Client: The target is the KfrA N-terminal DNA-binding domain-containing protein from Planctobacterium marinum, possibly just one domain of it.

Target sequence: MSPEVLAVCQQLIKSGKPVSVGMLKARLPVKTPLPAIIQAVQYCKQQPQAVVDAPPANTESVTKPNESSEAQKIMELETRIEALEKRLAVLEQKD

The starting design is an 82-residue minibinder: SMRRAKVRIIFEMFIYIRELYRILGSPEMVREALGSMKSPMANRFANLLKSEEGKALFYRSIRAVDTGDYAVFEEALNRLEN

In silico complex, binder last:
Amino acid sequence: MSPEVLAVCQQLIKSGKPVSVGMLKARLPVKTPLPAIIQAVQYCKQQPQAVVDAPPANTESVTKPNESSEAQKIMELETRIEALEKRLAVLEQKD
Amino acid sequence: SMRRAKVRIIFEMFIYIRELYRILGSPEMVREALGSMKSPMANRFANLLKSEEGKALFYRSIRAVDTGDYAVFEEALNRLEN
């Protein structure tokens, strides 16, 4: 797990917030590989104490998100799924 | 009909979920991604992937995207509504 991902996970756990793919994507640079984000979610669910106890990582070089194609594709896919759910809800109301 | 329109939406959802699976590489990772969304249907998809029966239906559904076998997507809709 990269220092950048570890630092965000620590912050989320210490704040009592969920560690999820969406939460990590929102707080990590776009350049962050998606497999690393998913591994971090699984790791934080299995060993939250190890994440909390880890020394703080120096990640000050990360100042703005990078638009990686994988992270961007996942965000787009999630958006499209949500749009389809809205269409489904409209059909259930029976226009 | 309204039912047929719902099944088509499920088919379209599986188009995107298949792409998500291609990027993530496993049904467990797809479950985690869908479970993190604020979407009730995405959370129902995540719950489906908790069982072997649900994973089998998931695999049948992403394969059916290429064939257009709507019977598979109707079965998926039935399970997601319950």
């Amino acid at each position: 797990m990269s220092p950048e991902v570890l630092a965000v996970c620590q912050q989320l756990i210490k704040s009592g917030k969920p560690v999820s793919v969406g939460m990590l994507k929102a707080r990590l640079p776009v350049k962050t590989p998606l497999p690393a984000i998913i591994q971090a979610v699984q790791y934080c669910k299995q060993q939250p104490q190890a994440v909390v106890d880890a020394p703080p990582a120096n990640t000050e070089s990360v100042t703005k998100p990078n638009e990686s194609s994988e992270a961007q594709k996942i965000m787009e896919l999630e958006t499209r799924i949500e749009a389809l759910e809205k269409r489904l809800a409209v059909l259930e109301q029976k226009d | 009909s309204m039912r047929r329109a719902k099944v088509r939406i499920i088919f379209e959802m599986f188009i995107y979920i298949r792409e998500l699976y291609r990027i993530l590489g496993s049904p467990e990772m797809v479950r985690e991604a869908l479970g993190s969304m604020k979407s009730p249907m995405a959370n129902r998809f995540a719950n489906l992937l908790k069982s072997e029966e649900g994973k089998a239906l998931f695999y049948r559904s992403i394969r059916a995207v290429d064939t257009g076998d709507y019977a598979v997507f109707e079965e998926a809709l039935n399970r997601l509504e319950n």

How does it sit on the target?

Consultant: All the structures and binding changes here are computed predictions, not observations. Binder helix 1 lies along the target's C-terminal helix. Its M2, A5, K6, I9, M13, Y16, L20 and I23 follow a hydrophobic stripe made of target I74, L77, I81, L84, L88 and L91, and its E12 forms a salt bridge with target R87. Binder S39 and the M41 backbone hydrogen-bond to target E85, while binder L24 reaches target I38 on another helix. This is our initial working design.

Client: Binder M2 touches target L91 and K94, I9 touches target L84, R87, L88 and L91, and E19 touches target L77. Would a variant with M2A, I9Y and E19D bind better or worse?

Consultant: Neither; it is predicted to bind about the same, so the working design stays. A2 meets target D95, Y9 keeps only target L84 and L88, and D19 still reaches target L77. New contacts elsewhere, including a hydrogen bond from binder E32 to target Q42, may offset the losses.

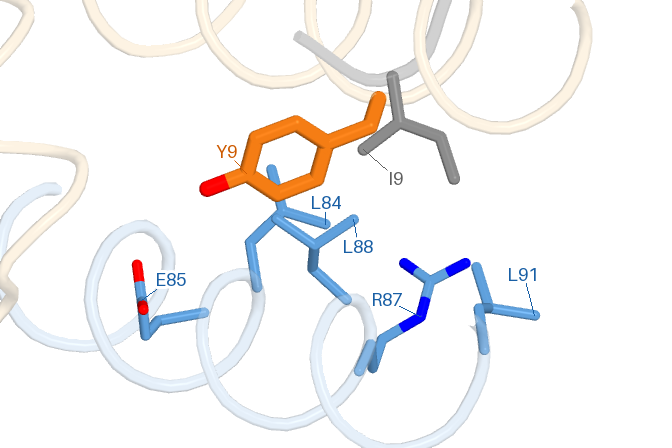
I9Y, with the old side chain in gray, the new one in orange, and target L84, E85, R87, L88 and L91 in blue. These views use one predicted model apiece and draw its polar contacts as dashes; the text goes by what most predictions agree on, which may be fewer bonds.

Client: Binder Y16 lies against target L77, R80, I81 and L84, hydrogen-bonding to that arginine. Is binding worse or better with Y16F?

Consultant: Predicted binding is essentially unchanged, and Y16 stays. F16 covers the same residues without the hydrogen bond, which suggests that the hydroxyl adds little.

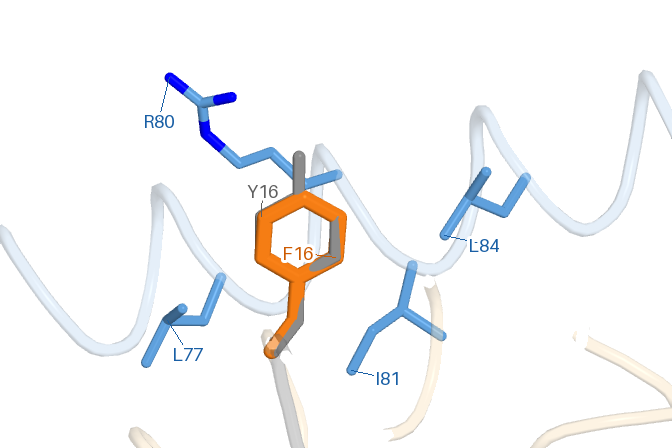
Y16F near target L77, R80, I81 and L84, with the old binder laid onto the new pose.

Client: Binder L24 contacts target I38, E32 has no stable partner, and E81 sits near the like-charged target E92. How do you rate L24P, E32D and E81D together?

Consultant: Most likely harmful to predicted binding, so they are dropped. The variant has no reliably modelled position on the target. Proline lacks the backbone NH that a helix uses and may disturb helix 1, but its effect can't be separated from the other mutations.

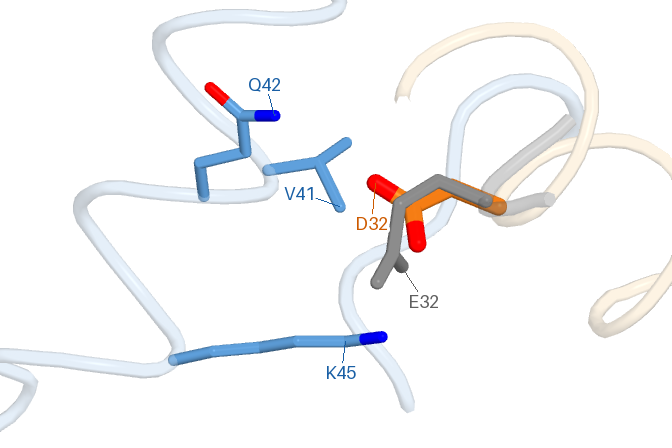
E32D near target V41, Q42 and K45, with the variant laid onto the earlier design's pose.

Client: Binder I9 and Y16 together span target L77 to L91, and E19 also meets target L77. With I9M, Y16A and E19Q, would the binder hold on more firmly?

Consultant: No, it is expected to hold about as firmly as before, and nothing is carried forward. M9 touches only target R87, A16 only target I81, and Q19 keeps target L77. Meanwhile, binder E12 gains a salt bridge to target R80, M29 reaches target P35, and the G35 backbone bonds to target K45. These may compensate for the lost packing.

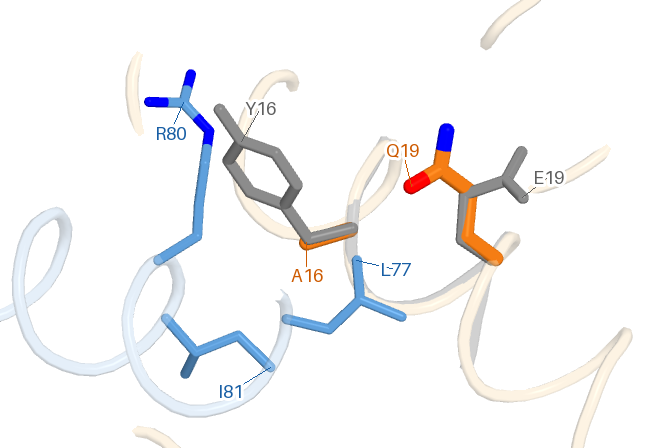
Y16A and E19Q near target L77, R80 and I81, with the old binder laid onto the new pose.

Client: Binder M2 rests on target L91 and K94. How would binding shift with M2F?

Consultant: It is predicted to strengthen, and M2F enters the working design. F2 has the same partners, and its rigid ring may cover the leucine and the lysine's hydrocarbon stem better than flexible methionine does. Binder helix 2 also gains contacts with target V21, Q42 and K45, so the benefit may not be purely local.

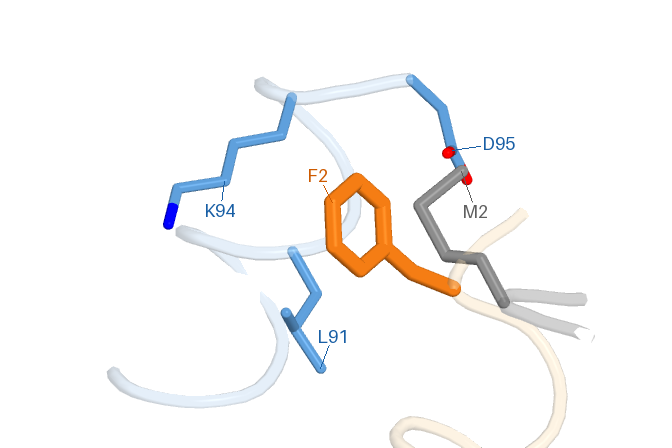
M2F beside target L91, K94 and D95.

Client: E32, in binder helix 2, now lies against target I38 and Q42. If E32T were the only difference, would binding remain the same?

Consultant: No, computed binding increases, and the mutation is kept. T32 retains both partners, adds target V41 and hydrogen-bonds to target Q42. Threonine probably suits this mixed patch because it offers a methyl group to the hydrophobic residues and a hydroxyl to the glutamine, without bringing a charge.

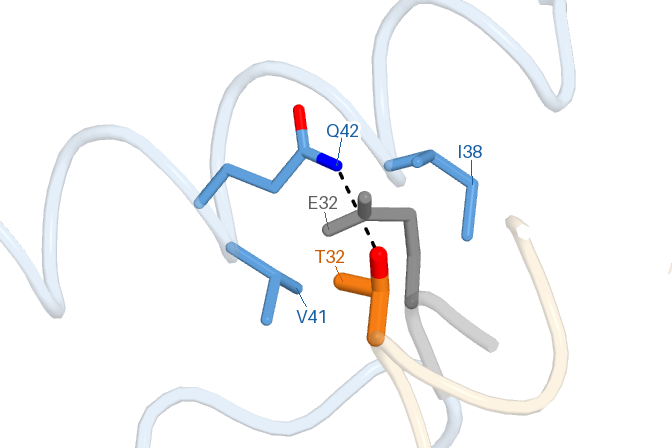
E32T beside target I38, V41 and Q42.

Client: M13, in binder helix 1, touches target L84 and E85. Would the M13L variant bind better or worse than the working design?

Consultant: About the same in the prediction, so M13 remains. L13 contacts target I81 and L84, apparently an even exchange of one hydrophobic fit for another.

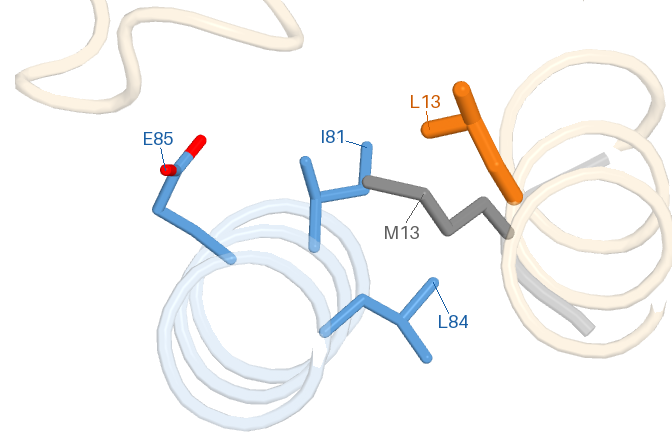
M13L beside target I81, L84 and E85.

Client: F45, in binder helix 3, only grazes target E85. Is binding worse or better with F45H?

Consultant: Neither; modelled binding is about level, and F45 stays. H45 has no lasting target contact, so this position probably contributes little to the interface.

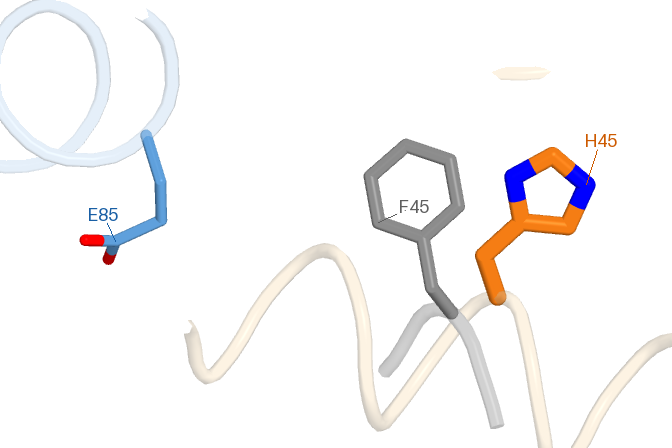
F45H near target E85.

Client: Binder Y16 covers target L77, R80, I81 and L84; I23 touches target E70, K73 and I74; and M29 touches target L34, P35 and I38. How do you rate Y16A, I23R and M29Y?

Consultant: Most likely very beneficial: predicted binding is far better, and all three join the working design. A16 touches target I81. R23 forms a salt bridge with target E70, though it also lies against the positive target K73. Y29 rests on target L34 and I38. The charge pair and the aromatic packing are both plausible contributors, but no mutation can take the credit alone.

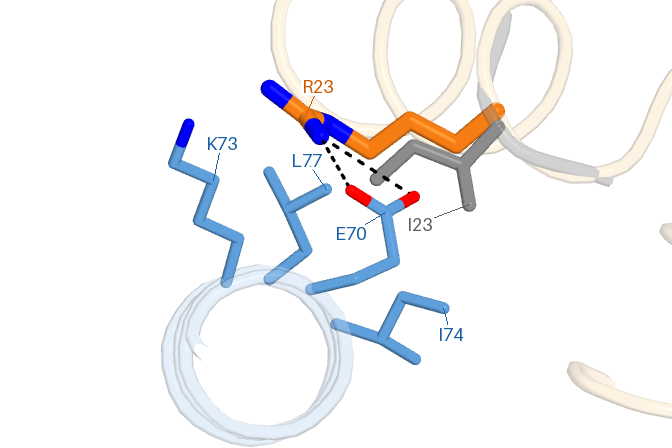
I23R beside target E70, K73, I74 and L77.

Client: Binder F14 in helix 1 and A71 in helix 5 have no regular target partners, and N43 in helix 3 just brushes target K45. Would F14M, N43Q and A71S give a firmer hold?

Consultant: Yes, a firmer hold is predicted, and they are carried forward. None of the new residues contacts the target consistently, but the backbones of binder K38 and S39 gain hydrogen bonds to target E82. That loop may settle differently, although the contacts don't show why or which mutation matters.

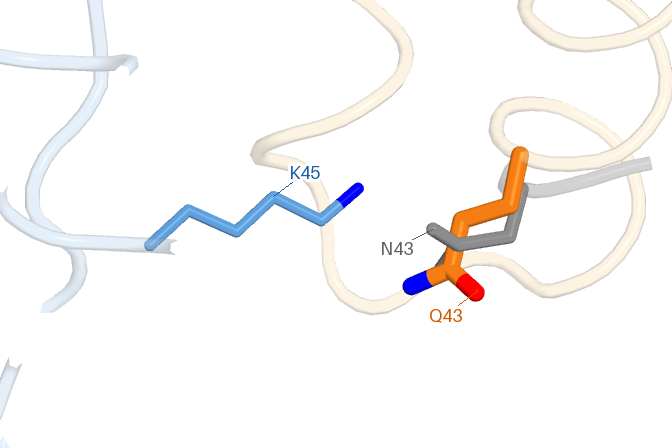
N43Q near target K45.

Client: P40 begins binder helix 3 and leans on target E85. How would binding shift with P40Y?

Consultant: It is predicted to weaken sharply, so P40 stays. Y40 finds no stable partner, and the binder loop loses its backbone bonds to target E82. Proline restricts the backbone and often suits the start of a helix, so it may hold that loop in position.

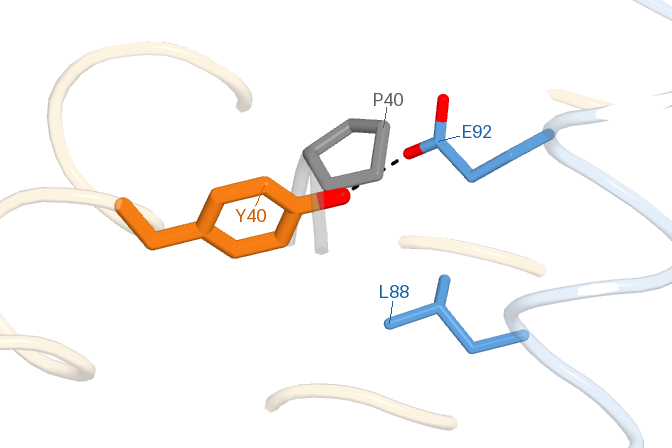
P40Y near target L88 and E92, with the old binder laid onto the new pose.

Client: Y29, in binder helix 2, now covers target L34, P35 and I38. With Y29A as the only difference, would binding remain the same?

Consultant: No, computed binding falls steeply, and Y29 is retained. A29 reaches only target I38. This mutation stands alone, so it is good evidence that the hydrophobic patch needs more cover than a methyl group supplies.

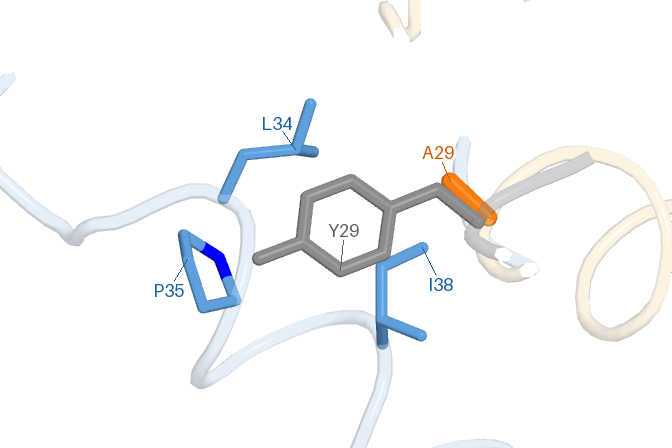
Y29A beside target L34, P35 and I38.

Client: Binder M13 still rests against target L84 and E85. Would the M13S variant bind better or worse?

Consultant: Neither; the prediction is about the same, and M13 stays. S13 trades the packing for a hydrogen bond to target E85, while binder S39 loses its own bond to that glutamate. With both leucine and serine tolerated, position 13 looks permissive.

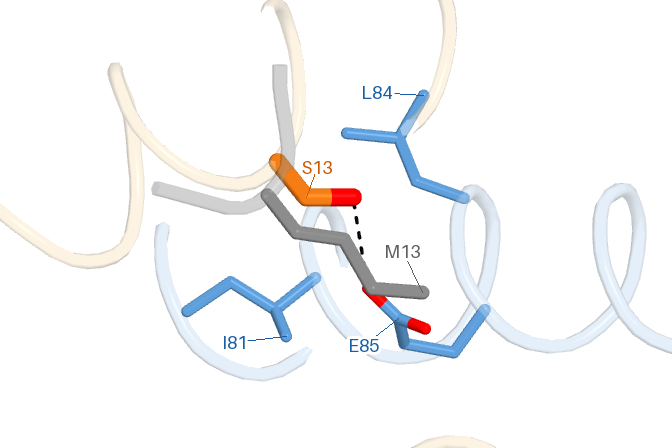
M13S beside target I81, L84 and E85.

Client: Binder I9 sits among target L84, R87, L88 and L91, E19 meets target L77, and S39 hydrogen-bonds to target E82 and E85. Is binding worse or better with I9R, E19S and S39D?

Consultant: Far worse by prediction, so the variant is set aside. No dependable bound arrangement emerges, leaving only chemical inference. R9 would put a positive charge among the target's leucines and near its R87, while D39 would face the target's glutamates with a like charge. Either could hurt.

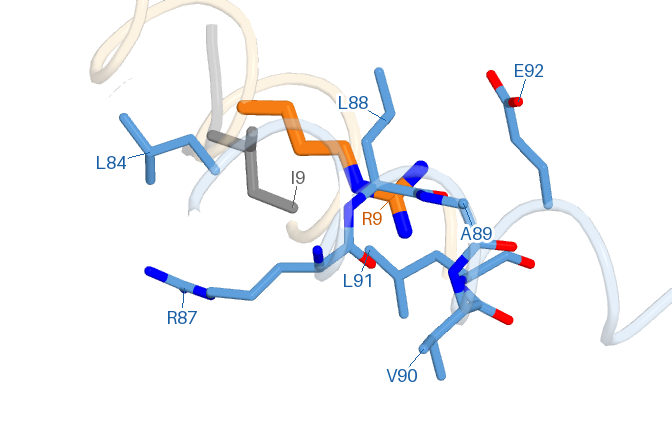
I9R near target L84, R87, L88 and L91, with the variant laid onto the earlier design's pose.

Client: Binder F2 touches target L91 and K94, Y29 covers target L34, P35 and I38, and A42 in helix 3 skims target I81 and E85. How do you rate F2Q, Y29W and A42N?

Consultant: Most likely very harmful to predicted binding, and none is kept. Q2 retains target K94 but loses target L91, W29 covers the same patch as tyrosine, and N42 hydrogen-bonds to target E82 and E85. Lost hydrophobic cover or crowding by the larger residues may outweigh the new bonds, but the cause isn't isolated.

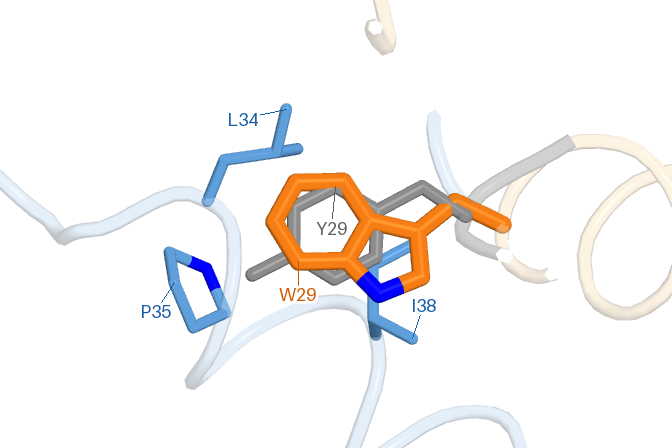
Y29W beside target L34, P35 and I38.

Client: A33, in binder helix 2, scarcely reaches target V21. With A33I, would the binder hold on more firmly?

Consultant: No, it is expected to hold much less firmly, so A33 stays. I33 contacts target V21 and E78, but binder Y29 loses target P35 and binder T32 loses target V41. The branched side chain may wedge helix 2 away from a more useful fit.

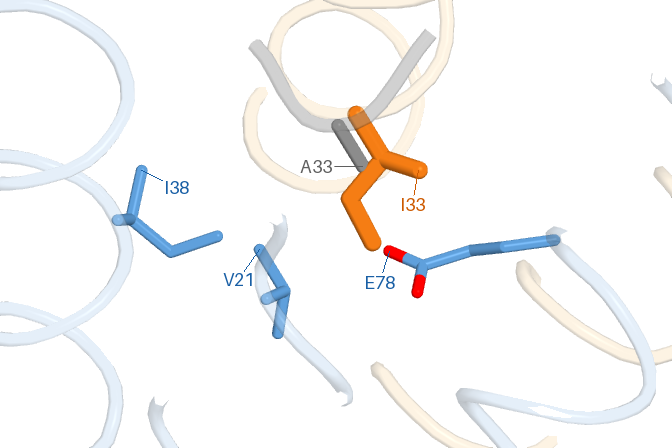
A33I beside target V21, I38 and E78.

Client: Binder E19 touches target L77, R23 pairs with target E70, and the K38 backbone bonds to target E82. How would binding shift with E19L, R23L and K38G?

Consultant: It is predicted to weaken, and the working design stands. L19 keeps target L77, and L23 meets target K73 and I74 with no salt bridge. G38 hardly contacts target E82, and binder S39 also loses its bond there. The missing charge pair and a looser glycine loop are both possible causes.

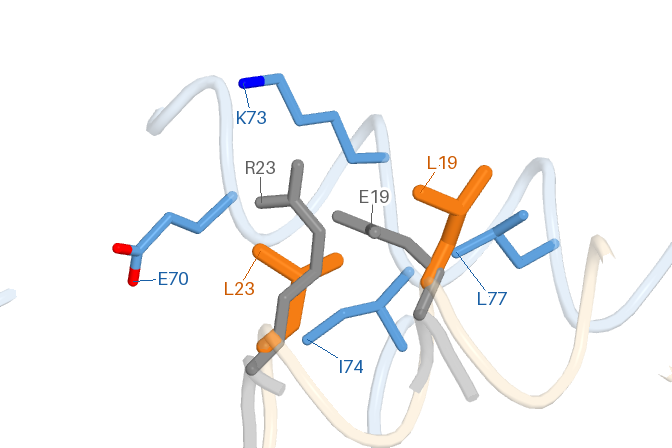
R23L and E19L beside target E70, K73, I74 and L77.

Client: Binder I9 contacts target L84, R87, L88 and L91; Y29 covers target L34, P35 and I38; and T32 meets target I38, V41 and Q42. If I9L, Y29E and T32I were the only differences, would binding remain the same?

Consultant: No, computed binding drops greatly, and they are discarded. The complex is too uncertain to read contacts from. E29 would place a charge on a hydrophobic patch, and I32 lacks the hydroxyl for target Q42, though I9L could contribute too.

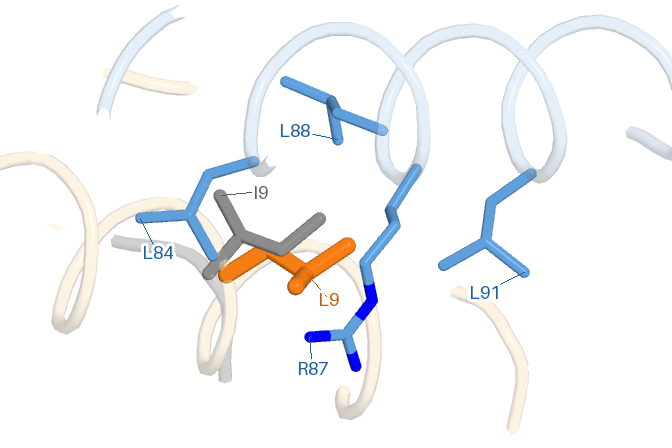
I9L with target L84, R87, L88 and L91.

Client: With binder I9 still against target L84, R87, L88 and L91, would I9Y alone bind better or worse?

Consultant: Worse, according to the prediction, so I9 stays. Y9 touches only target L84 and L88, and binder K6 loses target L91 and E92. The ring probably fits less well and unsettles its neighbours. The earlier variant containing I9Y comes out level, but its other mutations or different background could mask a cost.

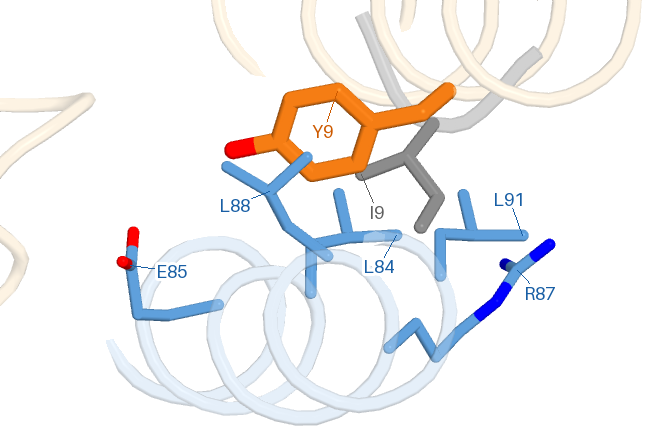
I9Y beside target L84, E85, R87, L88 and L91.

Client: Which design is best overall?

Consultant: The working design carrying M2F, F14M, Y16A, I23R, M29Y, E32T, N43Q and A71S. It is predicted to bind far better than the starting design, and its interface is modelled with confidence.

Its sequence is: SFRRAKVRIIFEMMIAIRELYRRLGSPEYVRTALGSMKSPMAQRFANLLKSEEGKALFYRSIRAVDTGDYSVFEEALNRLEN

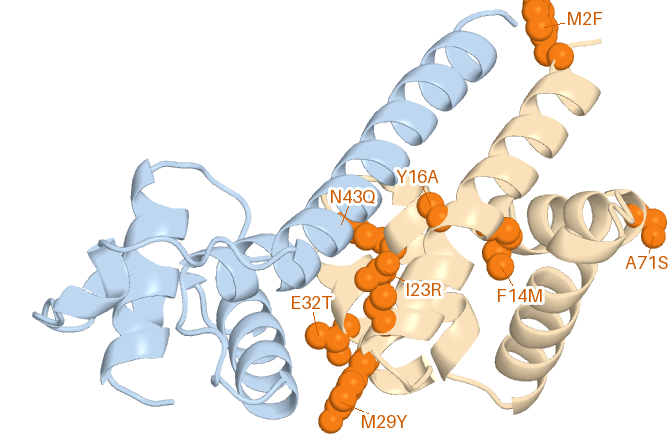
The whole final complex, with the target in pale blue, the binder in pale orange and the side chains that differ from the start as orange spheres.

Client: What does this target want from a binder?

Consultant: The predictions favor covering both the target's long hydrophobic stripe and its patch around L34, P35 and I38. Along the stripe, they favor phenylalanine at binder position 2 and a compact hydrophobic residue such as isoleucine at 9. Complementary charges line the edges, with binder E12 facing target R80 and R87 and binder R23 facing target E70, though neither is tested alone. Binder positions 13 and 16 appear to accept large or small side chains.

At the patch, the predictions favor a large side chain such as tyrosine at binder position 29, threonine at 32, and a small residue at 33. They also favor a binder loop that offers hydrogen bonds to target E82 and E85, with serine at 39 followed by proline at 40.

The clearest things to avoid in the binder are alanine at 29, isoleucine's bulk at 33, and tyrosine at 9 or 40. The combined mutations also caution, less certainly, against proline at 24, a charge at 9 or 29, and an acid at 39. An added contact is not enough to improve predicted binding if the surrounding fit suffers.